A protein surface that mixes exposed hydrocarbon with charged groups poses two chemical problems at once. A binder has to cover the nonpolar side chains closely enough to displace water, while giving nearby charges a partner or leaving them solvated. The site considered here is such a surface, made of strands and loops on a bacterial protein with a peptidase S24/S26A/S26B/S26C domain. The binder is an antibody Fv. All structures and binding effects described here are computed, and none has been measured.

The target sequence is: MRVSGESMKDVGIFPNDILIVDRSINPIDGKIVIAAIDGELTVKRLKKEKSAVYLMPENKDFKPIVITEMQDLNIWGVVTNVIHSF

The starting heavy and light chains are: VH: EVQLVQSGAEVKKPGESLRISCKGSGYSFTSHLTTWVRQMPGKGLEWMGRIYARKSKINYSPSFQGHVTISADKSISTAYLQWSSLKASDTAMYYCARIGRNPDHAFDYWGQGTLVTVSS VL: DIQMTQSPSSLSASVGDRVTITCRASQSILVVLNWYQQKPGKAPKLLIYAADDLQSGVPSRFSGSGSGTDFTLTISSLQPEDFATYYCQQYYGPSQYTFGQGTKVEIK

Co-folded model of the target and the binder:
Amino acid sequence: MRVSGESMKDVGIFPNDILIVDRSINPIDGKIVIAAIDGELTVKRLKKEKSAVYLMPENKDFKPIVITEMQDLNIWGVVTNVIHSF
Amino acid sequence: EVQLVQSGAEVKKPGESLRISCKGSGYSFTSHLTTWVRQMPGKGLEWMGRIYARKSKINYSPSFQGHVTISADKSISTAYLQWSSLKASDTAMYYCARIGRNPDHAFDYWGQGTLVTVSS
Amino acid sequence: DIQMTQSPSSLSASVGDRVTITCRASQSILVVLNWYQQKPGKAPKLLIYAADDLQSGVPSRFSGSGSGTDFTLTISSLQPEDFATYYCQQYYGPSQYTFGQGTKVEIK
């Protein structure tokens, strides 16, 4: 899957990188995931708290997405590797 | 135009029941959470709970769990706040608000408030 | 539960003054914080969401900053219509919409 945004740059994921995704891995707290929110794909770090779920950027210029009943969240898979092209 | 219109002021005695209403218009009522906020005379804002009418899912503040009932009638885009037995300490202004989808979780539109007075 | 403490509880200021209100969370809430304005006899009005994003229609003299536990609302040049009570609100998790106790801004 090719990256189009900058929200994960502080963990070394840059625009035009290719992500290796494993759809068999259980998306537990702290995993970097491909998520669909209302049909839009995004790459974020999953943060599960006792009473809430967040999709966390790894870039200080971006803000967390707070997941509620109003959002249609689907975790498509867990990111395991990034491929940087030169 | 997004509007939340609340039912009128109420004067009640301790022990009486009461249901107040909040009608949303100008938006899809079932696509948003609706929330209730109490403001006691001269005091700050207190979150009471919220409802997602589409799925009839309700979450209460721990301070209000068991003290009030939140419900909705999605066919008329209306949320309700209800007491089975009012106390004098329930005297307050009660606001409803819409919780925004964007911006996330902001109470972006508010009703005009319903004053509830409970006295002997 | 997350406690929100506003400072100061009240202040007096003149038109044109720069006003700063602070809000402190008892634990980190990232940037999951809103600011509201309430005038006497009126419902609250959203000013700032997500710590520093200005709500549509709110004048640019209002700004927010902070992350984690310490947050600030600033009014760069106070106007007559800005005399009101201001509330911060955390929304870190659906069951924890805790408001600060409020800060009343009065005419000096």

Numbering runs sequentially along each chain and follows no antibody scheme. Binder residues are always labelled heavy or light.

In the starting model, the light chain lies over the target's Y54, M56, P64 and V66, with light D52 and D53 forming salt bridges to target K63. The heavy chain gathers around target E69 and M70. This design is the current lead until a mutant surpasses it.

The first mutant combines N to D at heavy position 102, in CDR-H3, with V to F at light position 32, in CDR-L1. The asparagine has no steady target contact, and the valine rests on target V66. The predicted effect on binding is strongly favorable, and both replacements are carried forward. Heavy D102 only grazes target Q71, whereas light F32 spreads across target Y54, P64, I65 and V66, and light P94 now reaches V66 too. A broad ring covering a nonpolar patch is the likelier source of the gain, although the pair cannot be separated here.

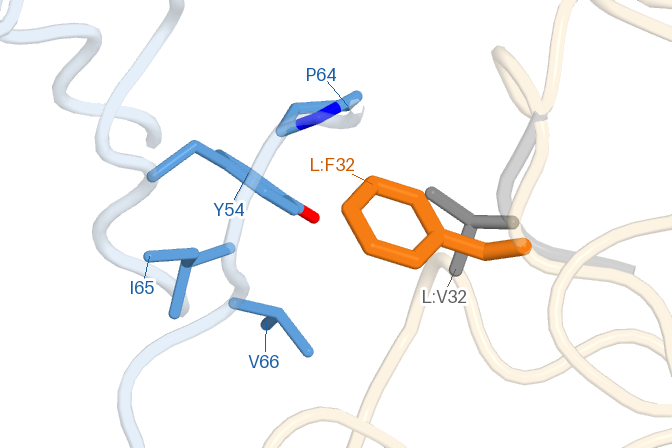
V to F at light position 32 beside target Y54, P64, I65 and V66, with the old side chain gray, the new one orange and the target's residues blue. Dashes in these pictures mark polar contacts in a single prediction; a bond that most other predictions lack is treated as absent in the text.

Next come I to V at heavy position 99 and H to T at heavy position 105, both in CDR-H3. The isoleucine brushes target M70, and the histidine lies against target V66 and T68. When these enter the current lead, predicted binding is essentially unchanged, so neither is kept. Heavy V99 settles against M70, while heavy T105 only skims V66, T68 and M70. A small gain may be offsetting a small loss.

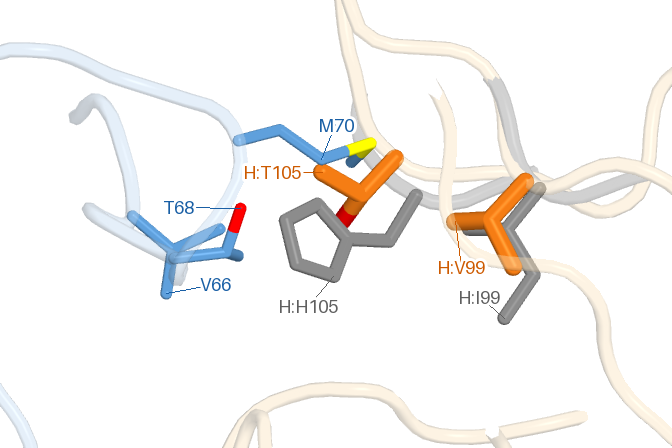
H to T at heavy position 105 and I to V at heavy position 99, with target V66, T68 and M70.

The replacement Y to N at light position 49 alters a framework residue with no lasting target contact. Once it is made, the modelled interaction stays about as it was, and the current lead stands. The asparagine comes just within reach of target K63, which suggests that the ring was contributing little.

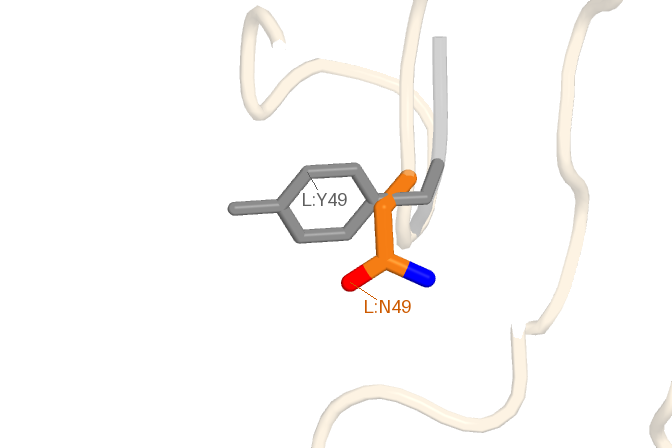
Y to N at light position 49, with no target residue close enough to be drawn.

Another mutant pairs Y to G at heavy position 52, in CDR-H2, with R to D at heavy position 101, in CDR-H3. The tyrosine lies against target E69 and M70. The arginine forms a salt bridge with target D38, leans on M70 and hydrogen-bonds to its backbone. According to the prediction, this mutant binds far worse than the current lead. The glycine holds no steady contact, and the aspartate merely grazes target Q71. Uncovering M70 and putting a negative charge near an acidic loop could each be costly.

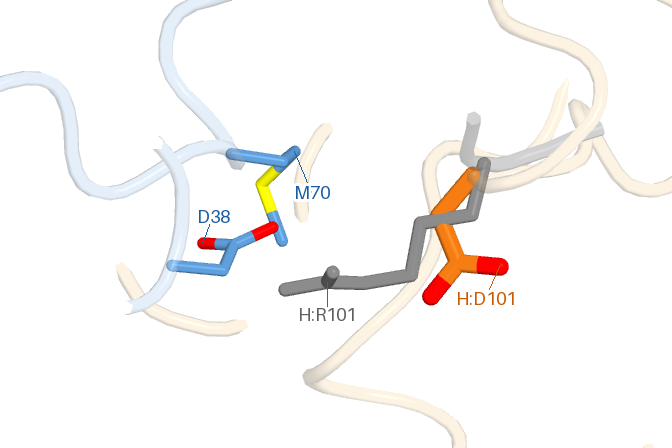
R to D at heavy position 101, with target D38 and M70.

Y to R at heavy position 52 is then tried with Y to F at light position 49. The heavy tyrosine covers target E69 and M70, while the light one makes no steady contact. The computed effect on binding is detrimental. Light F49 stays clear of the target, and heavy R52 forms salt bridges with target E69 and D72. However, M70 loses its packing with heavy positions 52 and 33 and its backbone hydrogen bond with heavy R101. Exposed salt bridges compete with water, and these probably fail to repay the loss around the methionine.

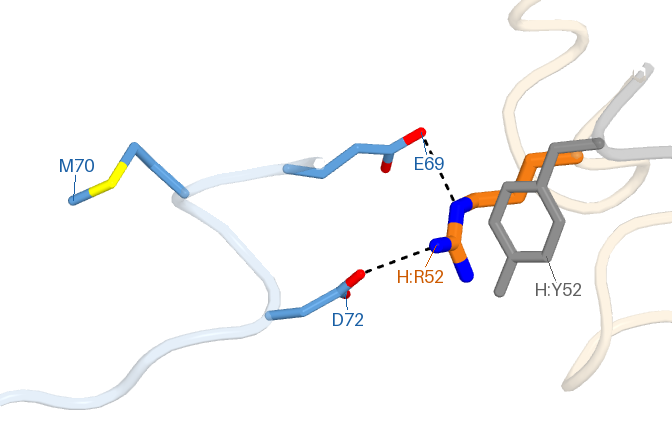
Y to R at heavy position 52, with target E69, M70 and D72.

Now consider G to K at heavy position 100 with Y to W at light position 91, in CDR-L3. The glycine brushes target M70, and the tyrosine sits on target V66. When both are introduced, predicted binding is weakened. The lysine still only brushes M70 and the tryptophan still sits on V66, so the contacts do not explain the loss. Extra bulk or reduced loop flexibility might be responsible.

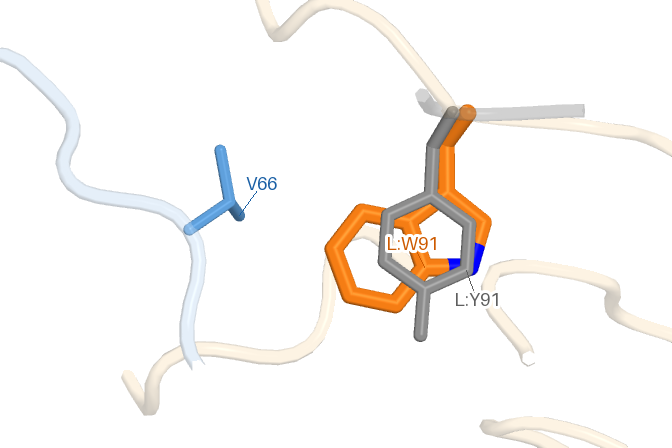
Y to W at light position 91, with target V66.

The following mutant carries D to Y at heavy position 104, a CDR-H3 residue without a steady hold on the target. Once this replacement is made, the interaction is predicted to strengthen, and the mutant becomes the current lead. The tyrosine makes no steady contact either, so the interface offers no direct explanation. Removing a negative charge or changing the loop's preferred shape may help.

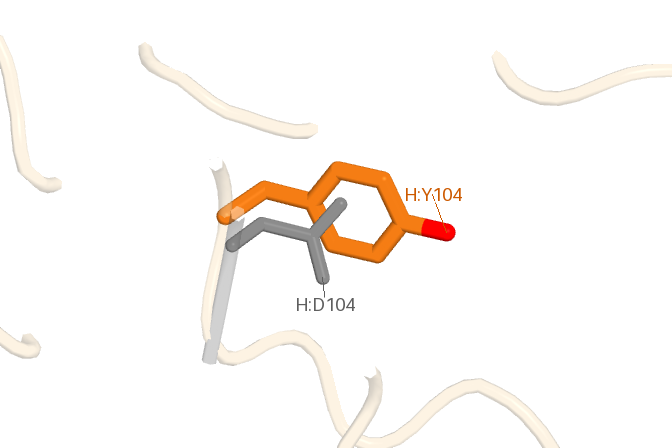
D to Y at heavy position 104, with no target residue near enough to appear.

D to N at heavy position 102 restores the starting residue, and F to A at light position 32 accompanies it. The aspartate grazes target Q71, while the phenylalanine covers target Y54, P64, I65 and V66. The prediction has this mutant binding far worse than the current lead. Neither new residue keeps a steady contact. Light V31 also slips off P64, and small gains by heavy P103 and light L30 do not compensate. The missing ring is the likely cause, though the two positions have again changed together.

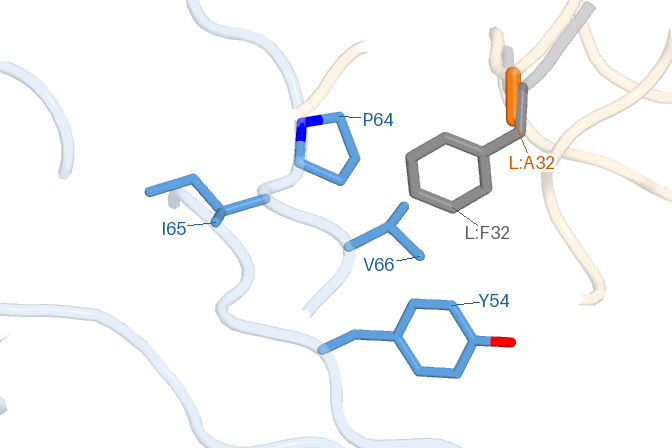
F to A at light position 32, with target Y54, P64, I65 and V66.

Y to I at light position 92 is tested alone. This CDR-L3 tyrosine hydrogen-bonds to target E49, lies against E49 and Y54, and makes a backbone hydrogen bond with Y54. The expected effect on binding is severely detrimental. Isoleucine retains the Y54 contacts but loses E49, while light F32 loses target I65 and light P94 loses target V66. The tyrosine seems to serve a polar edge with its hydroxyl while its ring helps seat the neighboring residues.

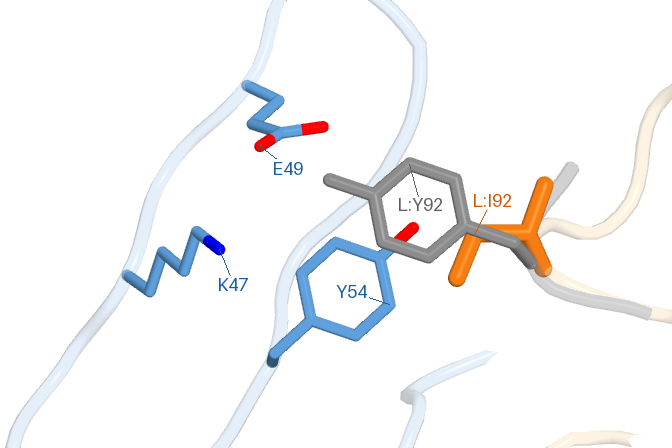
Y to I at light position 92, with target K47, E49 and Y54.

I to L at heavy position 99 is combined with Y to S at light position 91. The isoleucine is in faint contact with target M70, and the tyrosine rests on target V66. With these in the current lead, modelled binding is weakened. Leucine touches M70 just as faintly, but serine no longer reaches V66. New contacts elsewhere, including heavy Y104 with target K63, do not rescue it. Since both tryptophan and serine appear in poorer mutants, tyrosine may be the size that fits light position 91.

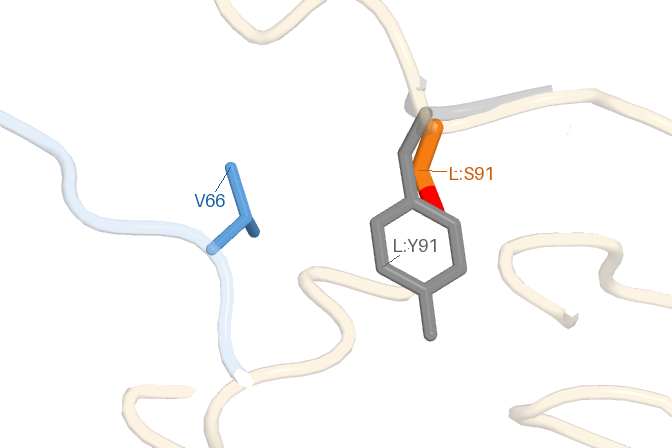
Y to S at light position 91, with target V66.

Y to L at light position 49 revisits the framework tyrosine, which in the current lead just brushes target K63. Once it is made, the predicted interaction is preserved, and the lead stays as it is. Leucine brushes K63 in the same way, and light L30 picks up target P64. Tolerance of both a polar and an aliphatic side chain suggests that position 49 is peripheral.

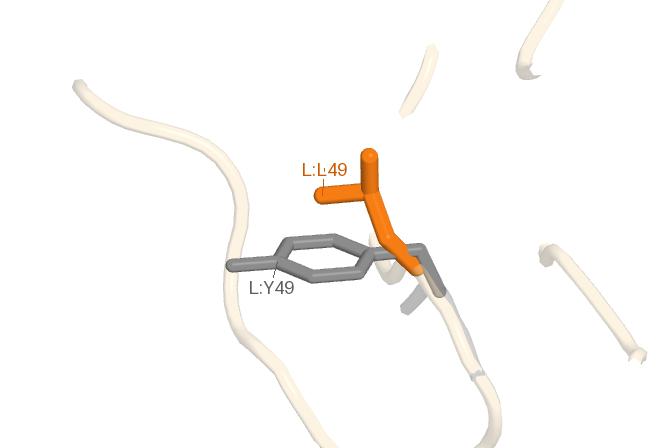
Y to L at light position 49, where no target residue lies close enough to be shown.

The next pair is P to N at heavy position 103 and L to W at light position 30. The proline has no steady contact, and the leucine lies on target M56. According to the prediction, the mutant binds worse than the current lead. Yet heavy N103 meets target I65 and hydrogen-bonds to Q71, and light W30 spans target K47, M56 and P64. Light Y92 loses its packing on target E49, so the tryptophan may be crowding a sensitive neighbor. Added contacts need not mean a better fit.

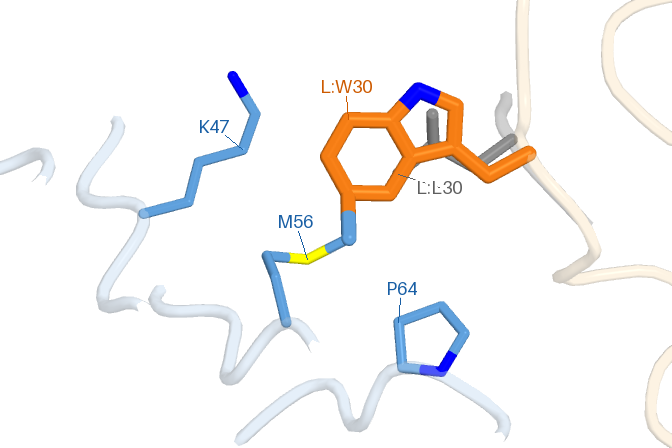
L to W at light position 30, with target K47, M56 and P64.

H to T at heavy position 105 returns, this time with F to Y at light position 32. The histidine contacts target V66 and T68, and the phenylalanine covers target Y54, P64, I65 and V66. The predicted effect on binding is strongly detrimental. The model finds no reliable arrangement of the complex, so new contacts cannot be described. Because heavy T105 was tolerated in an earlier pair, suspicion falls on the added hydroxyl at light position 32, which may lack room or a partner.

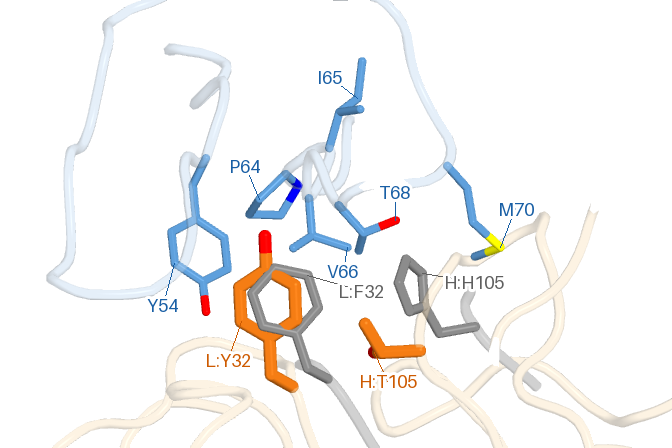
F to Y at light position 32 and H to T at heavy position 105, with target Y54, P64, I65, V66, T68 and M70.

K to S at heavy position 57, in CDR-H2, comes with P to Y at heavy position 103. The lysine only skims target E69, and the proline makes no steady contact. When they are introduced, predicted binding improves, and both pass into the current lead. Heavy S57 hydrogen-bonds to E69, heavy Y103 lies against target I37, I65 and Q71, and light P94 gains target T68. Heavy R101 gives up its contacts with target D38 and M70, so these appear dispensable in this setting. The new nonpolar coverage, the hydrogen bond or both could explain the gain.

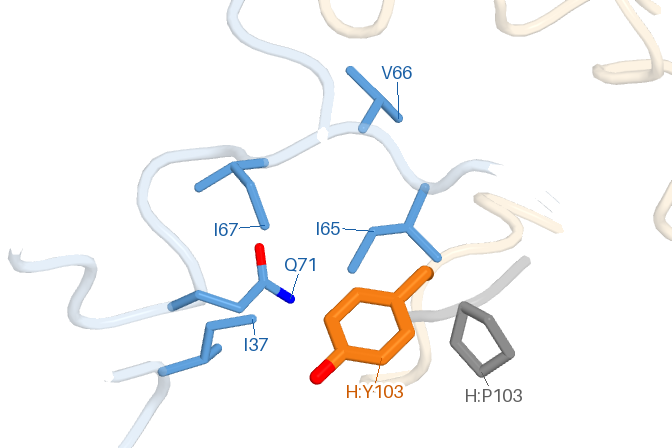
P to Y at heavy position 103, with target I37, I65, V66, I67 and Q71.

H to L at heavy position 105 replaces a histidine that now rests on target T68. Once it is made, the computed interaction is undermined, and the replacement is dropped. Leucine touches target V66 and T68, and heavy R101 regains its salt bridge and hydrogen bond, but light P94 loses T68. The contacts give no clear reason for the loss, although a polar side chain may suit this spot better.

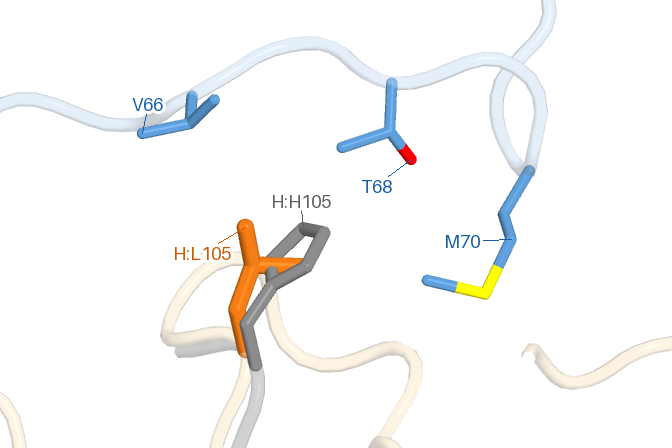
H to L at heavy position 105, with target V66, T68 and M70.

The best design overall carries heavy S57, D102, Y103 and Y104 together with light F32. It is predicted to bind far better than the starting Fv, and its interface is modelled with confidence.

Its sequences are: VH: EVQLVQSGAEVKKPGESLRISCKGSGYSFTSHLTTWVRQMPGKGLEWMGRIYARKSSINYSPSFQGHVTISADKSISTAYLQWSSLKASDTAMYYCARIGRDYYHAFDYWGQGTLVTVSS VL: DIQMTQSPSSLSASVGDRVTITCRASQSILVFLNWYQQKPGKAPKLLIYAADDLQSGVPSRFSGSGSGTDFTLTISSLQPEDFATYYCQQYYGPSQYTFGQGTKVEIK

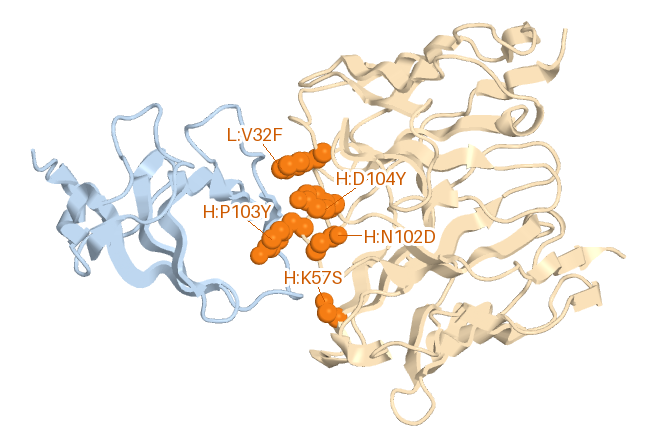
The whole final complex, with the target pale blue, the binder pale orange and the side chains that differ from the start as orange spheres.

For this target, the predictions favor aromatic rings over the nonpolar surface, with polar partners around the edge. The clearest single requirement is at light position 92, where tyrosine lies on target Y54 and hydrogen-bonds to K47 and E49. Paired replacements point to phenylalanine at light 32 over target Y54, P64, I65 and V66, and to tyrosines at light 91 on V66, heavy 52 on E69 and M70, and heavy 103 on I37 and I65. Around these, the best model has heavy R50 and S57 engaging target E69 and heavy H105 on T68. Light D52 and D53 pair with target K63, though they were never varied. Tyrosine is favored over aspartate at heavy 104 despite making no steady contact, and light 49 is permissive.

The predictions argue against isoleucine at light 92 and leucine at heavy 105. Less directly, they argue against shrinking the ring at light 32 or adding a hydroxyl to it, enlarging light 30, resizing light 91, and trading coverage of target M70 for exposed salt bridges.